User: The target is Ragulator complex protein LAMTOR5: MDRECFRMPSGRWAASRMKNPSIVGVLCTDSQGLNLGCRGTLSDEHAGVISVLAQQAAKLTSDPTDIPVVCLESDNGNVMIQKHDGITVAVHKMAS

The starting binder is a nanobody: DVQLVESGGGLVQAGGSLGLSCAASGTLRKSSAVGWYRQAPGKQREMVATSLDEDERIYADSAKGRFTISRDNAKNTVYLQMNSLKPEDTAVYYCNYLYLSKSYRAYNYWGQGTQVTVSS

Folding the sequences together gives this model.
Amino acid sequence: MDRECFRMPSGRWAASRMKNPSIVGVLCTDSQGLNLGCRGTLSDEHAGVISVLAQQAAKLTSDPTDIPVVCLESDNGNVMIQKHDGITVAVHKMAS
Amino acid sequence: DVQLVESGGGLVQAGGSLGLSCAASGTLRKSSAVGWYRQAPGKQREMVATSLDEDERIYADSAKGRFTISRDNAKNTVYLQMNSLKPEDTAVYYCNYLYLSKSYRAYNYWGQGTQVTVSS
């Protein structure tokens, strides 16, 4: 019941953007960094930093309809982070 | 350091079934991705099935409806049930265990693989 972030609009948005994705982790947080649900490689440990990153990224645009995506790229895939309506979703995808 | 050992591979006729097991030498973290990949001769390794938790599983299109991944955290073991096997499923099957540390460092472990051969 808790941790059903895949059913939230932001979570479904992230999944649809990664056509045929190797998704290995998902995390949803509120605006205070509270973990609303996680699966796979992402957990409570990651919620605070991800929430702060998304909040700061949102301040880089003055247009509330222009929702930035933060991408943390590394040798082991990437973590894509987006805030929408106070909910932050992070998706960890491996290049496999 | 975590070691993964696959078992259950072998020779099977088309239409048959095989169950694969992957035993981990240590505790599998709750916050992790475990899965099965395969590599046929001359091809790139491809994802077959990934378990993100007890209720969240992702399958390649080629495996949907025929293969089932399951995960037993108490036994530190991952399973792949393969039904309705086809010659195209012939490959070495690898178990994979992946997690992220608090500092976003990835720890990615692979087994040595188990051969599955499907005769036509």

Where do they meet?

Expert: The binder's CDR1 and CDR2 lie against target Ile23, Val24, Arg39 and Gly40. Its CDR3 reaches target Thr41, Asn76, His92, Met94 and the helix carrying Glu45, His46 and Ile50. Numbering runs sequentially along each chain, without an antibody scheme. All structures and binding outcomes here are computed, not measured.

User: The starting design is the current lead. Should its CDR3 replacement Y99S be considered a gain-of-binding variant?

Expert: No, predicted binding is about level, so the lead stays. Tyrosine and serine both just graze target Thr41. Elsewhere, binder Ser31 gains hydrogen bonds to the target's backbone, while Glu56 loses a salt bridge and Tyr104 a hydrogen bond, changes that may cancel.

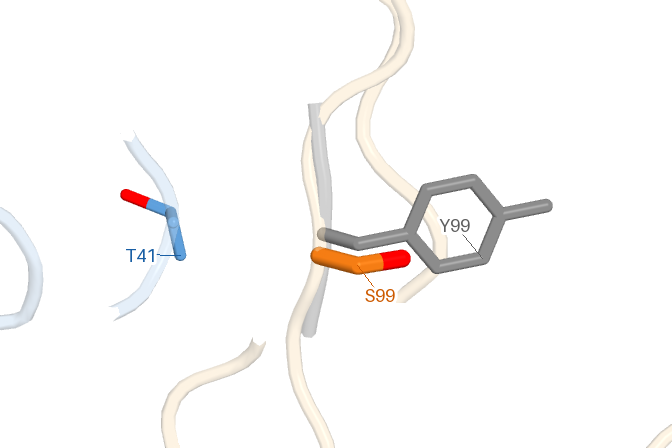
Y99S beside target Thr41, with the old side chain gray, the new one orange and target residues blue. Dashes in these pictures mark polar contacts in a single prediction; the text goes by what most predictions agree on, which may be fewer bonds.

User: Do S32T, L52Y, E56Y and L100Q together leave binding intact?

Expert: No, they severely impair predicted binding, and the variant has no reliable placement. In the lead, binder Ser32 and Leu52 hydrogen-bond backbone to backbone with target Gly40, and Leu100 rests on target Thr41 and His92. Binder Glu56 forms a salt bridge with target Arg39, which tyrosine cannot. No single replacement can be blamed.

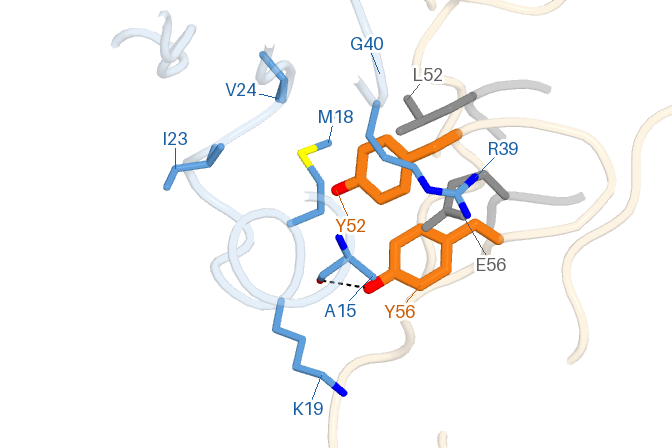
L52Y and E56Y near target Ile23, Val24, Arg39 and Gly40.

User: Weaker or stronger: the binder with K30R, A33F, D53K and L98T?

Expert: Much weaker in the prediction, with no settled pose. Binder Lys30 hardly contacts the target, but Ala33 and Leu98 both meet target Val24, and Asp53 pairs with target Arg39. Crowding by phenylalanine, repulsion by lysine and poorer packing by threonine are all plausible.

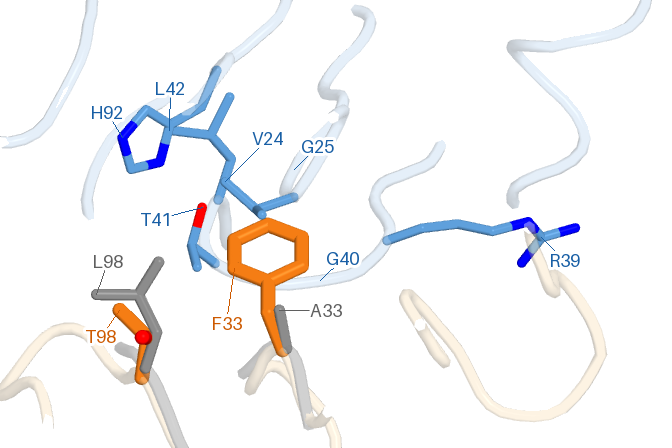
L98T and A33F, overlaid on the lead's pose, near target Val24, Thr41 and His92.

User: Should D53E with L100T count as a gain-of-binding variant?

Expert: No, it is predicted to lose heavily, and its position is uncertain. Glutamate keeps binder Asp53's charge but may overreach target Arg39. Threonine offers target Thr41 and His92 less nonpolar surface than leucine. Either could matter.

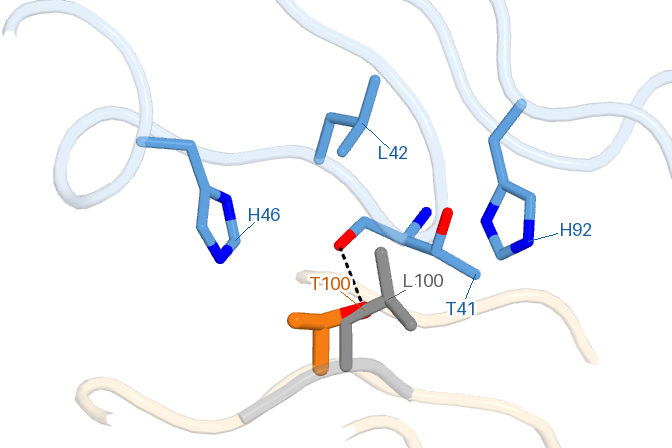
L100T near target Thr41, Leu42, His46 and His92.

User: Do A33Y and K102H leave binding intact?

Expert: No, modelled binding drops sharply, without a dependable pose. Binder Ala33 in CDR1 sits against target Val24, where a ring may not fit. Binder Lys102 in CDR3 touches target Glu45, though, and changes too, so the cause is unresolved.

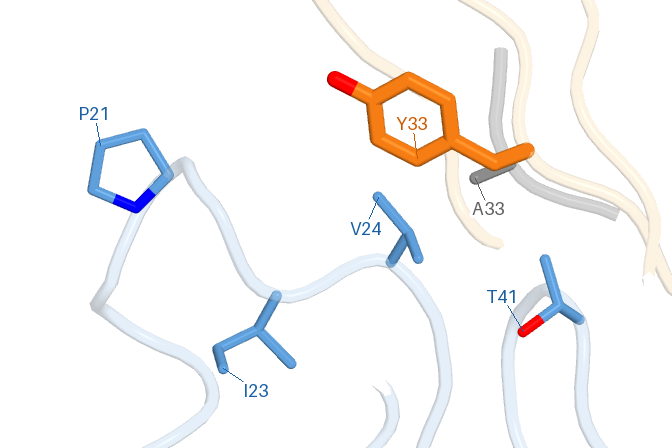
A33Y near target Pro21, Ile23 and Val24.

User: Weaker or stronger: the binder with S31D and N108Y?

Expert: Far weaker, as predicted, with no clear docking position. Binder Ser31 only skims target Gly40 through Ser43, and binder Asn108 only skims target Asn76 and Met94. Such light contacts don't explain the loss.

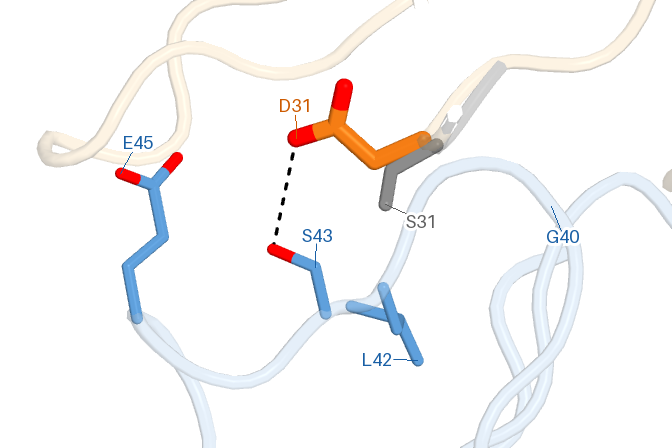
S31D near target Gly40, Leu42, Ser43 and Glu45.

User: Is L52Y with D53S a gain-of-binding variant?

Expert: No, the predicted loss is large and the pose unresolved. Binder Leu52 lies across target Ile23, Val24, Arg39 and Gly40, and tyrosine adds bulk there. Serine removes the charge that binder Asp53 offers Arg39. Their effects can't be separated.

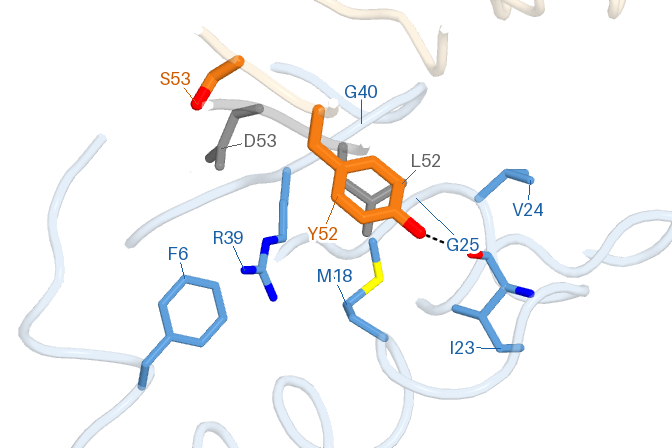
L52Y and D53S near target Ile23, Val24, Arg39 and Gly40.

User: Does D53P leave binding intact?

Expert: No, this replacement alone badly impairs computed binding, leaving no trustworthy pose. Proline cannot form the salt bridge with target Arg39. It also restricts the backbone, perhaps disturbing the neighbouring bond between binder Leu52 and target Gly40.

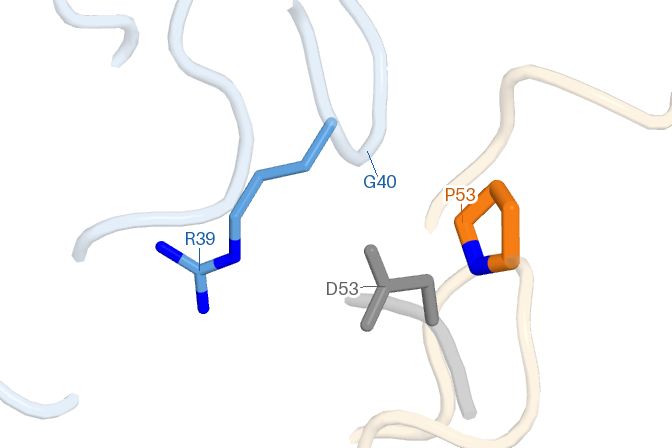
D53P beside target Arg39 and Gly40.

User: Weaker or stronger: the binder with L100V and N108R?

Expert: Much weaker in the model, which cannot place it reliably. Valine may be too short for binder Leu100's contacts with target Thr41 and His92, but arginine also adds bulk and charge near target Asn76.

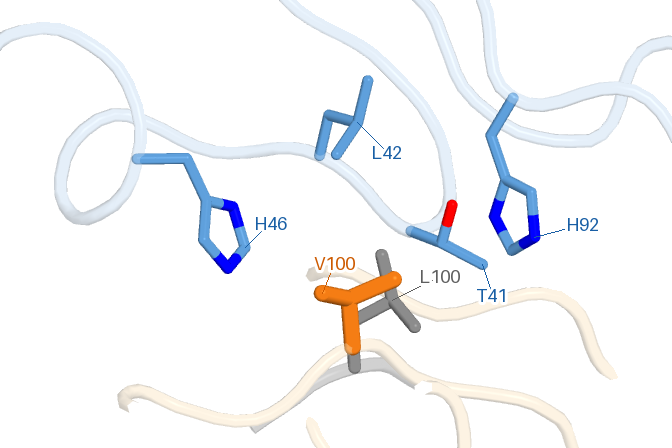
L100V near target Thr41, Leu42 and His92.

User: Should Y104D be considered a gain-of-binding variant?

Expert: No, predicted binding falls steeply, and no firm pose emerges. Binder Tyr104 in CDR3 covers target His46 and Ile50 and hydrogen-bonds to the His46 backbone. A short, charged aspartate probably suits this partly nonpolar helix face poorly.

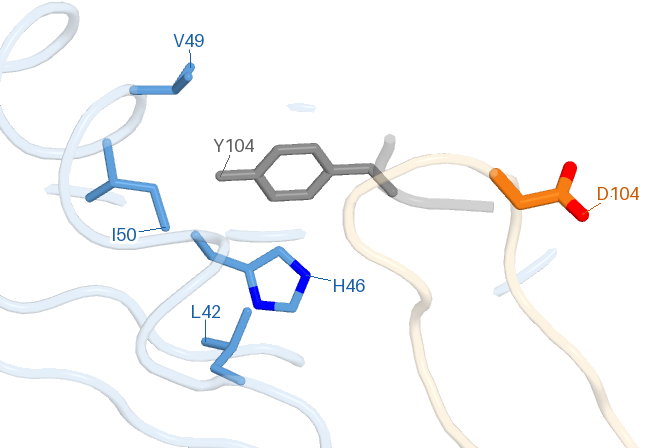
Y104D, overlaid on the lead's pose, near target His46, Val49 and Ile50.

User: Do L52F, L100I, S101G and Y104K leave binding intact?

Expert: No, expected binding is far worse and the placement doubtful. These reshape the binder's contacts with target Val24 and Thr41, may loosen the backbone where Ser101 bonds to target His46, and bring a charge toward target Ile50. None is isolated.

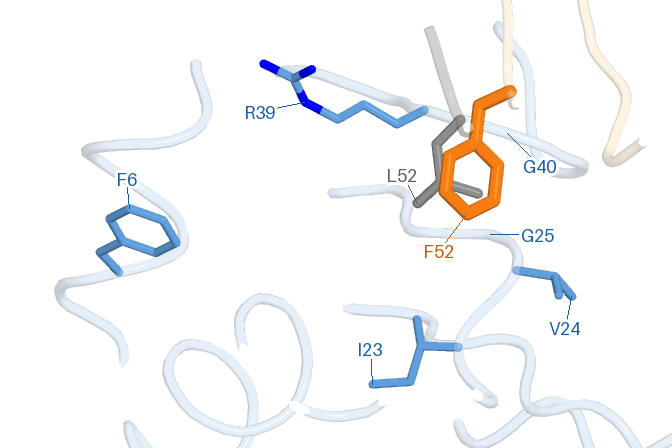
L52F near target Ile23, Val24, Arg39 and Gly40.

User: Weaker or stronger: the binder with E56D and I58R?

Expert: Stronger by prediction, and this becomes the current lead. In CDR2, Asp56 keeps the salt bridge with target Arg39. Ile58 touches only target Ile23, whereas Arg58 also meets Pro21 and hydrogen-bonds to the backbone of Met18 and Asn20. Arginine is well suited to reaching backbone carbonyls, though the credit belongs to the pair. Binder Tyr104 also picks up target Val49.

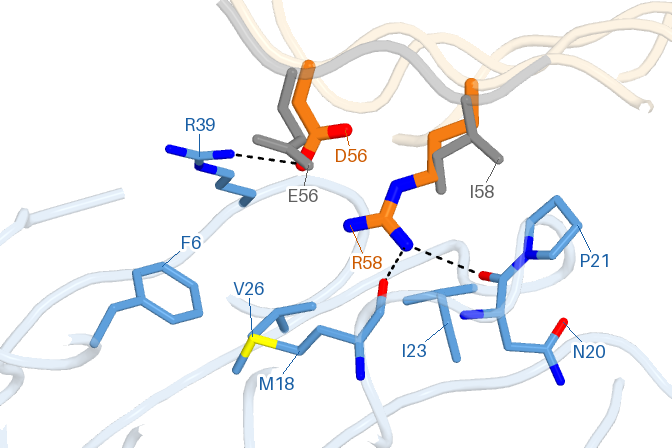
I58R and E56D near target Met18, Asn20, Pro21, Ile23 and Arg39.

User: Do S32A, A33I, L98V and N108T make a gain-of-binding variant?

Expert: No, it loses greatly in the prediction and has no convincing pose. In the current lead, binder Ser32 bonds to target Gly40, Ala33 and Leu98 meet target Val24, and Asn108 hydrogen-bonds to target Asn76. Disturbing any of these could contribute.

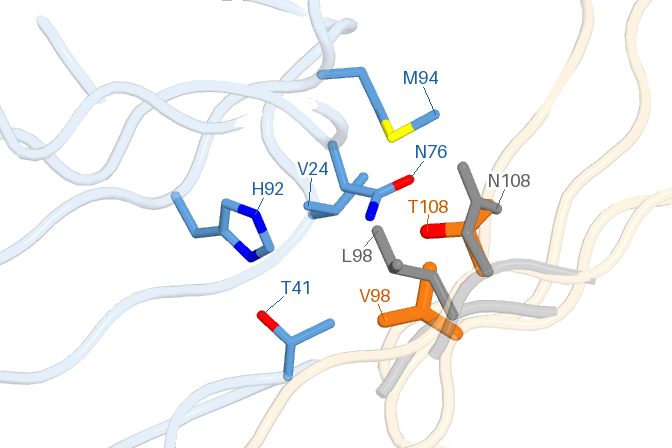
L98V and N108T, overlaid on the lead's pose, near target Val24, Asn76 and Met94.

User: Does L100E leave binding intact?

Expert: No, it greatly impairs predicted binding. Glutamate still touches target His92 but loses Thr41, and binder Tyr104 loses target Ile50. Partly burying a charge in place of leucine is probably costly.

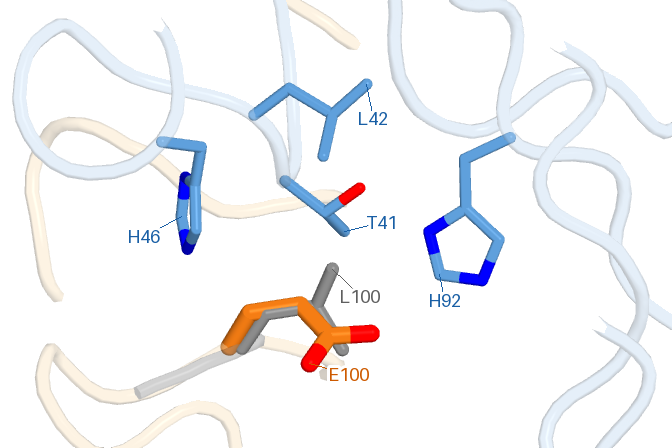
L100E near target Thr41, His46 and His92.

User: Weaker or stronger: the binder with K102P?

Expert: Neither: predicted binding hardly moves, and the replacement isn't kept. Proline touches target Glu45 as lysine does, which suggests the positive charge adds little.

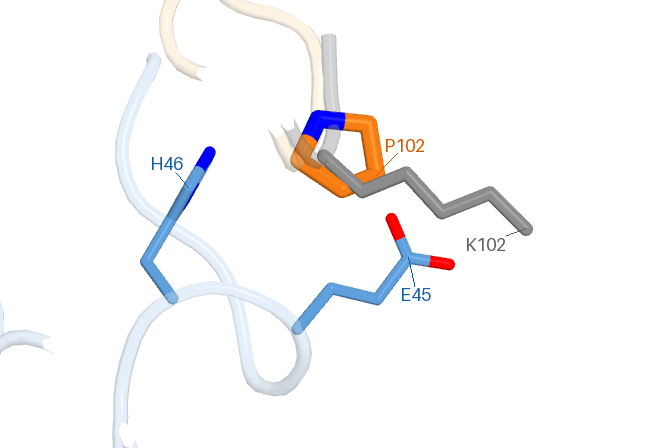
K102P beside target Glu45 and His46.

User: Should S31N be considered a gain-of-binding variant?

Expert: Yes, it gains predicted binding and becomes the current lead. Binder Ser31 only brushes target Gly40, Thr41 and Ser43, while asparagine settles against Ser43. Its longer, neutral polar side chain seems to suit that loop.

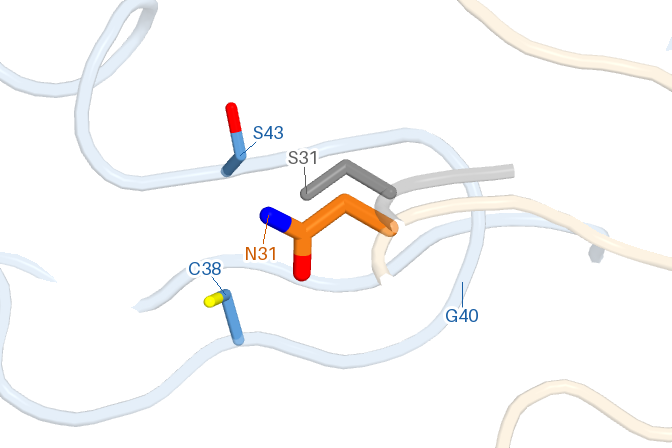
S31N near target Gly40 and Ser43.

User: Do L52Y, L98V, K102P and Y104L leave binding intact?

Expert: Yes, and they improve predicted binding, so all four are kept. Binder Tyr52 trades target Ile23 for Met18. Val98 retains only target Met94, and Pro102 just grazes the helix. Where Tyr104 meets only target His46 in the preceding lead, Leu104 also reaches Val49, Ile50 and Leu72.

Binder Leu100 gains target Leu42, Val79 and a backbone hydrogen bond to His46, while binder Ser32 loses its Gly40 bond and Arg58 its packing against Ile23. Closer nonpolar packing by CDR3 may explain the gain, but no replacement earns sole credit. L52Y and L98V also appear in losing combinations, so context evidently matters.

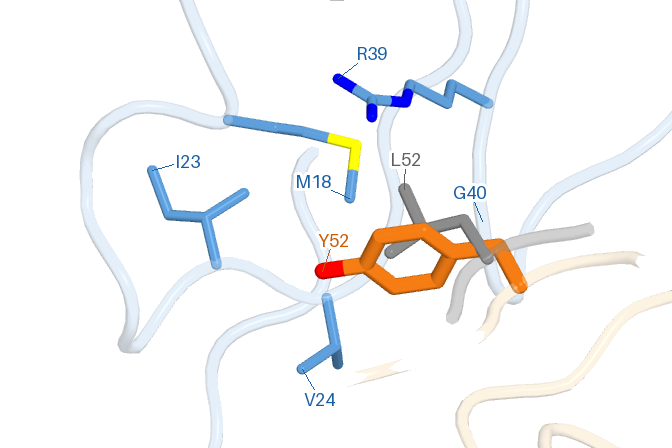
L52Y, with the previous binder overlaid on the new pose, near target Met18, Val24, Arg39 and Gly40.

User: Which design is best overall?

Expert: That one, with a confidently modelled interface and far better predicted binding than the start. It carries S31N, L52Y, E56D, I58R, L98V, K102P and Y104L: DVQLVESGGGLVQAGGSLGLSCAASGTLRKNSAVGWYRQAPGKQREMVATSYDEDDRRYADSAKGRFTISRDNAKNTVYLQMNSLKPEDTAVYYCNYVYLSPSLRAYNYWGQGTQVTVSS

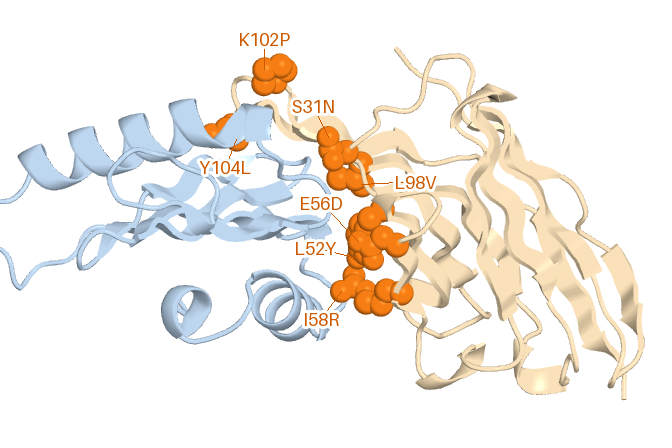
The final complex, with the target pale blue, the binder pale orange and side chains that differ from the start as orange spheres.

User: What does this target want from a binder?

Expert: The predictions favor nonpolar CDR3 side chains: Leu100 against target Thr41, Leu42, Val79 and His92, and Leu104 against target His46, Val49, Ile50 and Leu72. Backbone hydrogen bonds to target His46 and Asn76 support them.

In CDR2, they favor an acid at binder position 56 for target Arg39, Arg58 for the target backbone around Met18 to Ile23, and leucine or, in the final combination, tyrosine at 52 over target Val24. In CDR1, they favor Asn31 for target Ser43.

They disfavor acids at binder positions 100 and 104 and proline at 53. Keeping Asp53 and the small Ala33 looks prudent, since every variant changing either fares much worse, although nearly all carry other replacements and Asp53 is not among the final contacts.